Reshaping a nanobody against a Brix domain protein

A lysine on one of the target's strands meets the starting nanobody in two ways: it pairs its charge with an aspartate and rests against a leucine, both from the binder's CDR3 loop. The target is a Brix domain-containing protein from Candidatus Verstraetearchaeota.

Target sequence: MYVLLTTSLRPNPRIRNFCKDLVSTSLIFYYHTRGKMNILSLFSYASSIKANRVWIVYSRHGNPGMINFFNLDRNEKIGAIFIKGVTLKRELSNVYSKSTKNNSIKLFLEDEKLKGLYELIKLAISSEEIFSSENITRIEISKNKEGLAEIKFIDDKTNLLCGPKVIVKGYIKEDKVEFFN

Starting nanobody: QVQLVESGGGLVQAGGSLRLSCAASGRTFSSYDVGWFRQAPGKEREIVGAIDSGGGNTYYADSVRGRVTISRDYAQNTVYLQMNSLKPEDTAVYYCAADPGEDQDEYQYILMYLYWGQGTQVTVSS

The two are predicted to dock like this:
Amino acid sequence: MYVLLTTSLRPNPRIRNFCKDLVSTSLIFYYHTRGKMNILSLFSYASSIKANRVWIVYSRHGNPGMINFFNLDRNEKIGAIFIKGVTLKRELSNVYSKSTKNNSIKLFLEDEKLKGLYELIKLAISSEEIFSSENITRIEISKNKEGLAEIKFIDDKTNLLCGPKVIVKGYIKEDKVEFFN
Amino acid sequence: QVQLVESGGGLVQAGGSLRLSCAASGRTFSSYDVGWFRQAPGKEREIVGAIDSGGGNTYYADSVRGRVTISRDYAQNTVYLQMNSLKPEDTAVYYCAADPGEDQDEYQYILMYLYWGQGTQVTVSS
């Protein structure tokens, strides 16, 4: 099952580049240009390509500011993350510059205080983990020096970053709203 | 967490008016998109209208346009749905919904809403 990744209406280049970096982390992500599609058309398209999740990236002041997560199997919103900032692949050192062909994702939680965010991301992906010792993208969720959450995408084979770094200042899901220090 | 409570429902004669209220508890409502939805027996839940978090933009479904007005009272942390010229086909359970969204162009869609109230019955007799 795939995650359809797209933008709000009228994205700027930095938003599109962020989405391309996310897609480059794993084959489970499928990017589609939003164009003029309204939400109903978008969800219909996502279903036609066998996606069971939709991620919509929104801008704030020209940068990625929020991602909404949707569950197509239940036709409902899962939640959202609020983004303080991103570092694109081209802005990182020691990065796997090409798109990975990884088809499996493993989530890692490095700070128990981020358990709520970890659970949100787990729901947002919903891929049945296919056991594999190869072709794995690790998603690592940890605190940064400022006390905010940091999400990193790492190619397990090379141990290089393979996607953007995302600094998360808060999240929402059905029963919880939290903003970090 | 946000808890939404609708009130103001009831029985009204065709051609009459009703004002529904949606109050939030536990959290300030002012930064949320708010939508009013309704569900008649045997039908899917549908939008009536919505107001964005900034309060400057509203959306109304064609079936109610010109007959309803959504307004927001920031001091009372409440959103109102004023309904006029009510018709028997307006009979439904009315739900308030809210979402802590960015200024999205998409607050009119049911899928965008995370929080929901319990609903209030509106019955319009002929």

All structures and binding outcomes here are predictions, with no experimental measurements behind them. Residues are numbered sequentially along each chain, not by an antibody scheme. Every mutation is in the binder, and in CDR3 unless stated otherwise. The starting design is the first lead.

Problem: Leu114 lies against target Lys77, Ile172 and Lys173. What follows from mutating leucine 114 to aspartate?

Solution: The mutation is predicted to impair binding severely, and no reliable complex emerges. Despite the nearby lysines, this spot probably needs a nonpolar group against their carbon chains and the isoleucine.

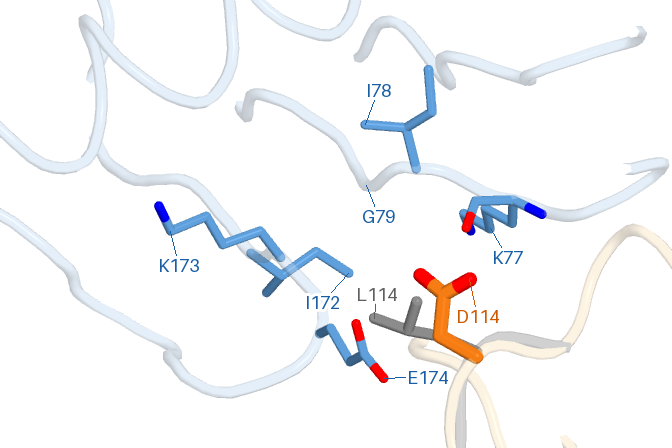
Leucine 114 to aspartate, overlaid on the earlier pose near target Lys77, Ile172 and Lys173, with the old side chain gray, the new one orange and target residues blue. Throughout, dashed lines are the polar contacts of just the one model drawn; a bond that most other predictions lack is treated as absent in the text.

Problem: Pro100 touches target Ile172. How does changing proline 100 to phenylalanine affect binding?

Solution: Predicted binding improves, and this variant becomes the current lead. Phe100 reaches target Phe82, while binder Tyr115 gains a hydrogen bond to the backbone of target Lys173. The larger side chain likely covers hydrophobic surface that proline cannot reach.

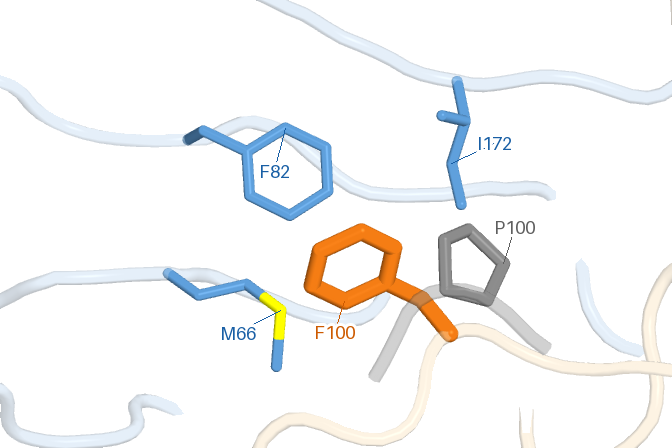
Proline 100 to phenylalanine, beside target Met66, Phe82 and Ile172.

Problem: Thr28, in CDR1, has no lasting contact with the target. Does mutating threonine 28 to isoleucine matter?

Solution: It is predicted to improve binding, so Ile28 joins Phe100 in the current lead. The isoleucine makes no steady contact either, although binder Tyr109 regains its starting contact with target Asn38. The contacts offer no direct explanation.

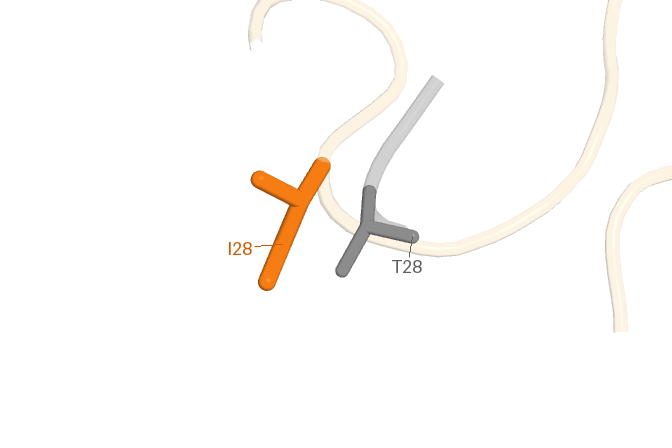
Threonine 28 to isoleucine, with no target residue close enough to draw.

Problem: In the current lead, Phe100 sits against target Met66 and Phe82. What happens on changing phenylalanine 100 to glutamate?

Solution: Modelled binding is far poorer, and the nanobody has no convincing placement. A carboxylate is presumably costly to bury against these hydrophobic residues.

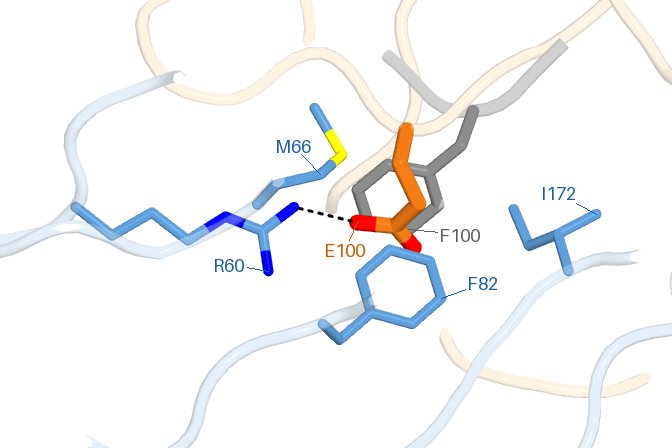
Phenylalanine 100 to glutamate, near target Arg60, Met66, Phe82 and Ile172.

Problem: Tyr113 only grazes target Lys77. What is the effect of tyrosine 113 to isoleucine?

Solution: This is predicted to impair binding greatly. No dependable pose remains, which so light a contact does not explain. The ring may support the loop's shape, or a beta-branched replacement may distort it.

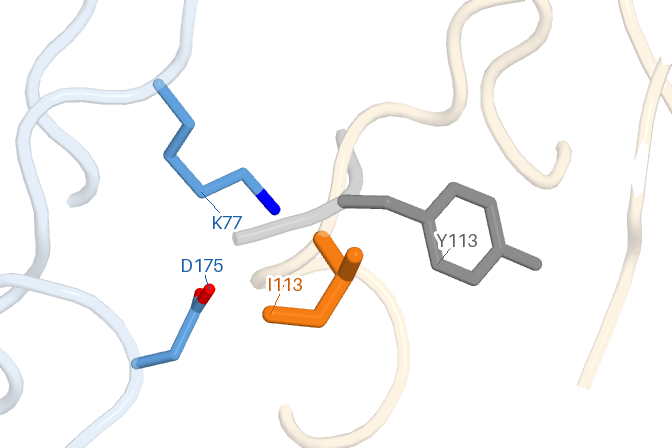
Tyrosine 113 to isoleucine, with target Lys77 and Asp175.

Problem: Tyr109 covers target Asn38 and the helix residues Ile39 and Leu40. How does tyrosine 109 to valine fare?

Solution: Predicted binding falls sharply. Val109 keeps target Ile39 and Leu40 but misses Asn38, and binder Gln104 loses its contacts with target Ser8 and Leu9. Valine seems too small to replace the broad ring.

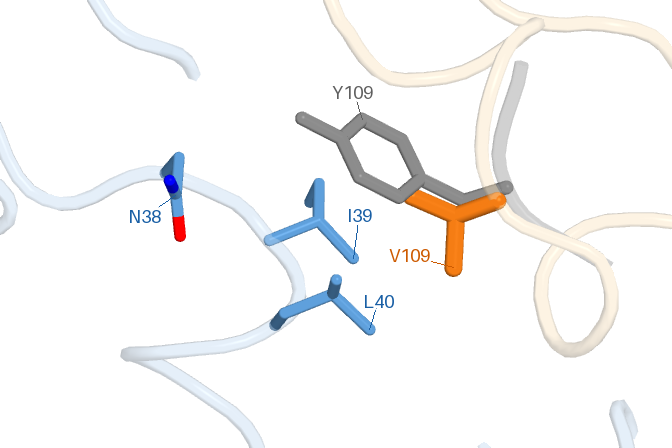
Tyrosine 109 to valine, beside target Asn38, Ile39 and Leu40.

Problem: Glu102 rests on target Tyr58 and Met66. What does reversing its charge, glutamate 102 to lysine, do?

Solution: The reversal is predicted to impair binding. Lys102 finds no steady partner, and although binder Phe100 gains a contact, Gln104 and Tyr109 lose some. Target Arg60, which pairs with Glu102 in the starting design, may repel the lysine.

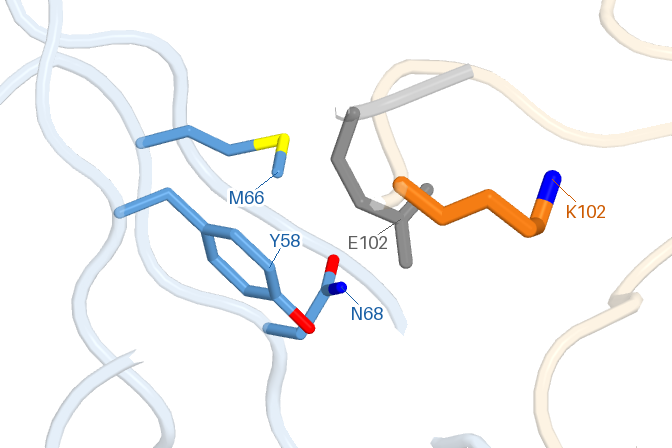
Glutamate 102 to lysine, near target Tyr58, Met66 and Asn68.

Problem: Leu114 now contacts target Lys77, Ile172, Lys173 and Glu174. What comes of leucine 114 to methionine?

Solution: A large loss of binding is predicted. Met114 adds target Ile78 and Gly79 but leaves Lys173, whose backbone also loses its hydrogen bond from binder Tyr115. Hydrophobicity alone appears insufficient, and leucine's branched shape may keep its neighbor in position.

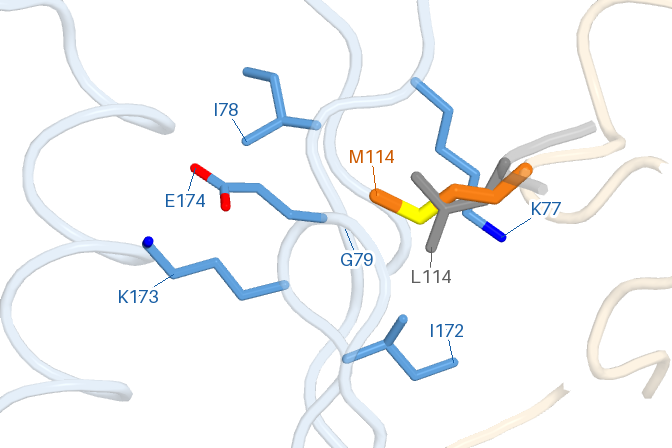
Leucine 114 to methionine, among target Lys77, Ile78, Gly79, Ile172 and Lys173.

Problem: Leu111 meets target Phe43 and Asn75. How does leucine 111 to glutamine compare?

Solution: Predicted binding is essentially unchanged, and the current lead keeps leucine. Gln111 retains only the contact with target Phe43. The position may be exposed enough to accept a polar group of similar size.

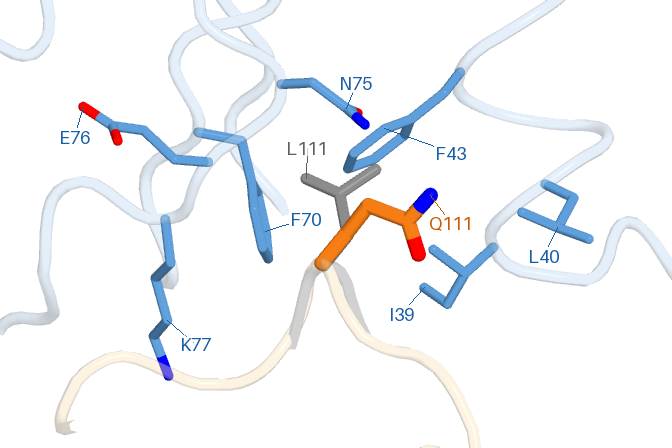
Leucine 111 to glutamine, near target Phe43 and Asn75.

Problem: Asp99 forms a salt bridge with target Lys77. What results from aspartate 99 to glutamine?

Solution: The mutation is predicted to impair binding heavily. Gln99 has no stable hold on the target, and binder Glu102 and Gln104 lose contacts too. The likely cause is that a neutral amide cannot replace the charge pairing.

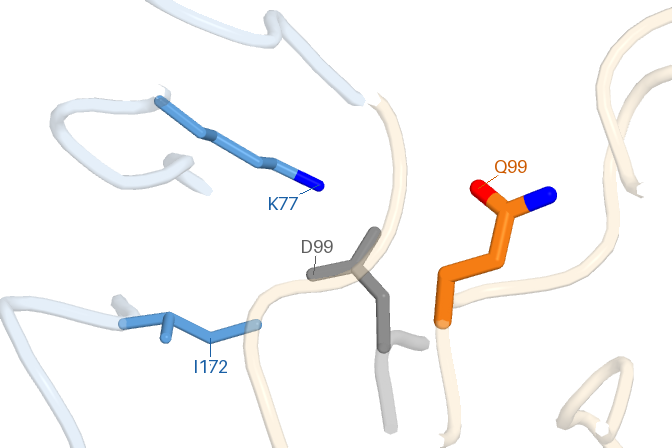
Aspartate 99 to glutamine, with target Lys77 and Ile172.

Problem: Met112 nestles against target Ile39 and Phe70. What does methionine 112 to asparagine bring?

Solution: Computed binding drops steeply, with no well-defined complex. A short polar side chain probably cannot fill this nonpolar space between helix and strand.

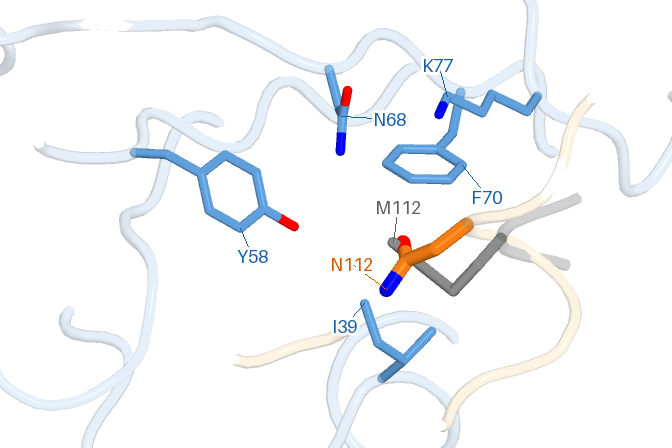
Methionine 112 to asparagine, near target Ile39, Tyr58 and Phe70.

Problem: With Phe100 and Ile28 in the binder, Leu114 adjoins target Lys77, Ile172, Lys173 and Glu174. How does leucine 114 to aspartate behave in this setting?

Solution: Again it is predicted to impair binding severely, leaving no trustworthy pose. The gains elsewhere apparently cannot pay for burying a charge here.

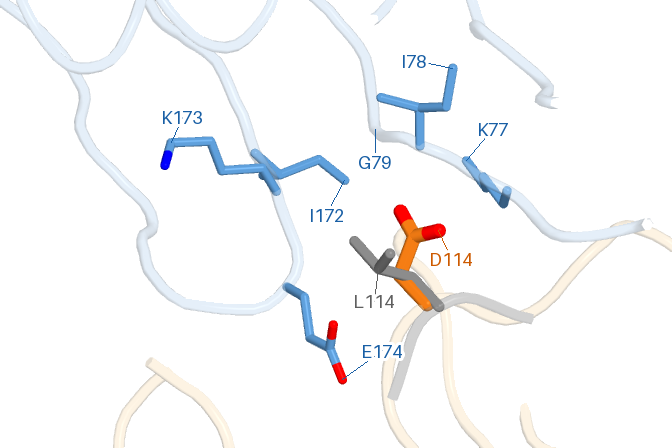
Leucine 114 to aspartate, overlaid on the earlier pose beside target Lys77, Ile172, Lys173 and Glu174.

Problem: Phe100 contacts target Met66 and Phe82. Where does phenylalanine 100 to methionine leave the design?

Solution: Modelled binding stays about level, and the current lead retains phenylalanine. Met100 touches target Phe82 and Phe179, suggesting that a large hydrophobic group suffices without a ring. Binder Gln104 loses target Ser8 and Leu9 here too, so those contacts alone probably do not explain the earlier setbacks.

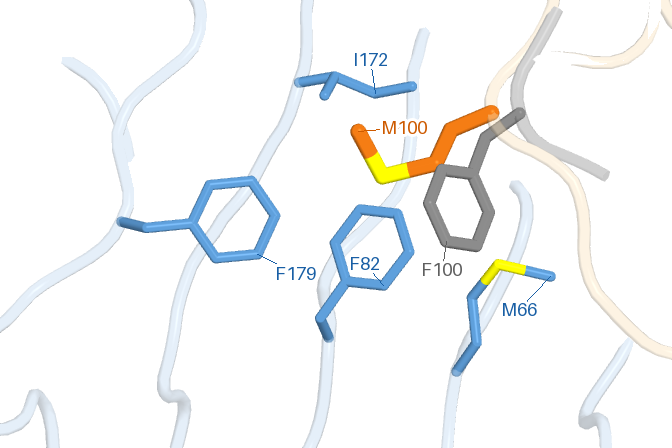
Phenylalanine 100 to methionine, among target Met66, Phe82, Ile172 and Phe179.

Problem: Met112 spans target Ile39 and Phe70. What about methionine 112 to leucine?

Solution: Binding is predicted to suffer greatly, and the nanobody cannot be placed with confidence. Since polar and nonpolar replacements both fare badly, methionine's length and flexibility probably matter.

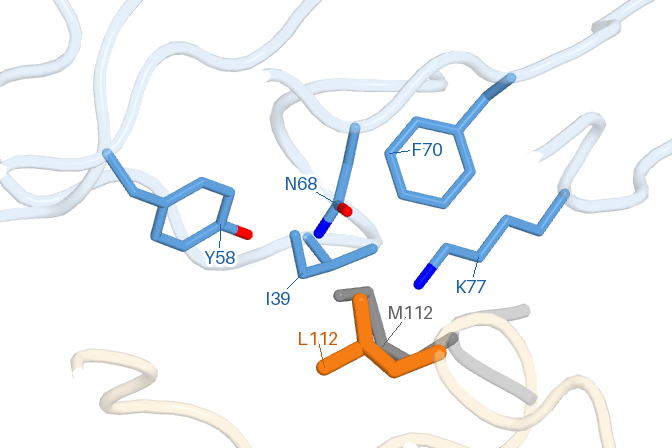
Methionine 112 to leucine, beside target Ile39, Tyr58 and Phe70.

Problem: Leu111 leans on target Phe43 and Asn75. What is expected from leucine 111 to phenylalanine?

Solution: This change is predicted to impair binding drastically, with no credible docking. Given that glutamine is tolerated, the bulky, rigid ring may simply not fit.

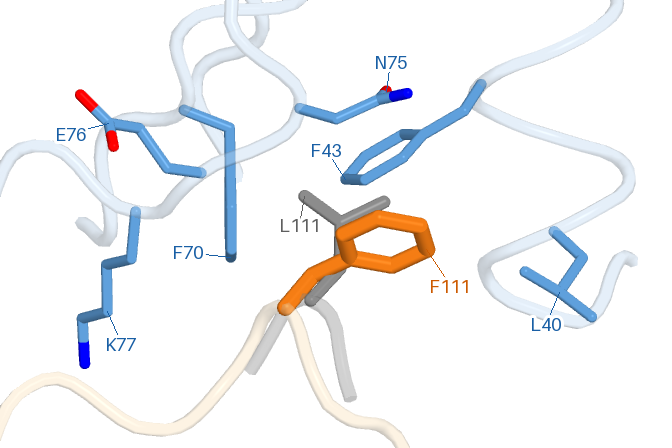
Leucine 111 to phenylalanine, near target Leu40, Phe43 and Asn75.

Problem: Gly101 makes no consistent target contact. What happens with glycine 101 to isoleucine?

Solution: The variant is predicted to improve binding and becomes the current lead. Ile101 has no steady target partner either, but binder Phe100 gains target Ile172 and binder Tyr115 gains target Val177, while binder Glu102 and Gln104 shed contacts. Replacing flexible glycine may settle the loop in a favorable shape.

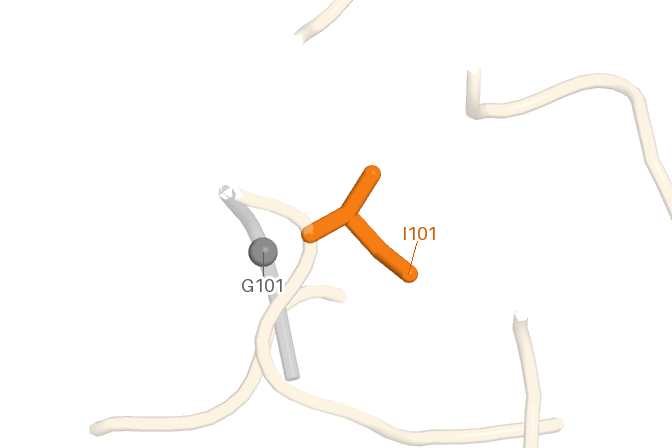
Glycine 101 to isoleucine, with no target residue near enough to show.

Problem: Asp103 lightly brushes target Leu9 and Tyr58. How does aspartate 103 to lysine turn out?

Solution: Predicted binding is much weaker, and no clear binding mode remains. The faint contacts do not account for this, though a positive charge may be unwelcome at a site bearing target Arg34 and Arg60.

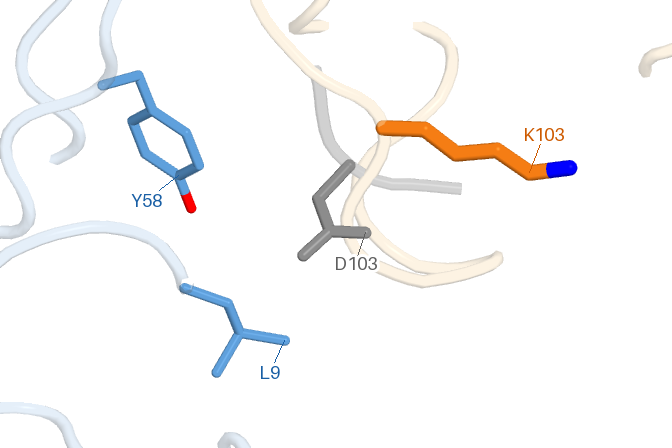
Aspartate 103 to lysine, with target Leu9 and Tyr58.

The best design overall combines proline 100 to phenylalanine, threonine 28 to isoleucine and glycine 101 to isoleucine. It is predicted to bind far better than the start, through a confidently modelled interface in which binder Ile28 now touches target Val177.

Final nanobody: QVQLVESGGGLVQAGGSLRLSCAASGRIFSSYDVGWFRQAPGKEREIVGAIDSGGGNTYYADSVRGRVTISRDYAQNTVYLQMNSLKPEDTAVYYCAADFIEDQDEYQYILMYLYWGQGTQVTVSS

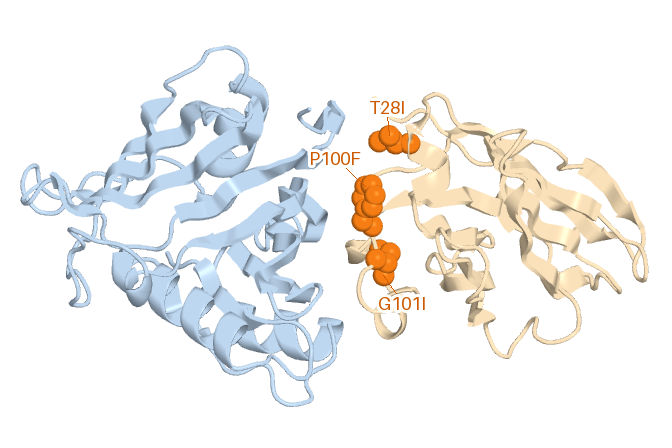
The final complex, with the target pale blue, the binder pale orange and side chains that differ from the start as orange spheres.

Against this target, the predictions favor a closely fitted hydrophobic CDR3 surface. Binder position 100 needs a large nonpolar side chain for target Phe82, Ile172 and Phe179. Binder Met112 suits target Ile39 and Phe70, binder Leu114 suits target Lys77 and Ile172, and binder Tyr109 supplies a broad ring for the target helix. Position 111 accepts leucine or glutamine, while isoleucine at 28 and 101 and tyrosine at 113 are favored, perhaps indirectly.

Around that surface, the predictions favor acids: binder Asp99 for target Lys77, along with binder Glu102 and Asp103. The model also pairs binder Glu106 with target Arg34 and hydrogen-bonds binder Tyr115 to the target backbone at Lys173 and Lys176, though no variant tests either residue. The changes to avoid are acids at 100 or 114, lysine at 102 or 103, loss of the charge at 99, a bulky ring at 111, and even the nonpolar swaps tried at 109, 112, 113 and 114.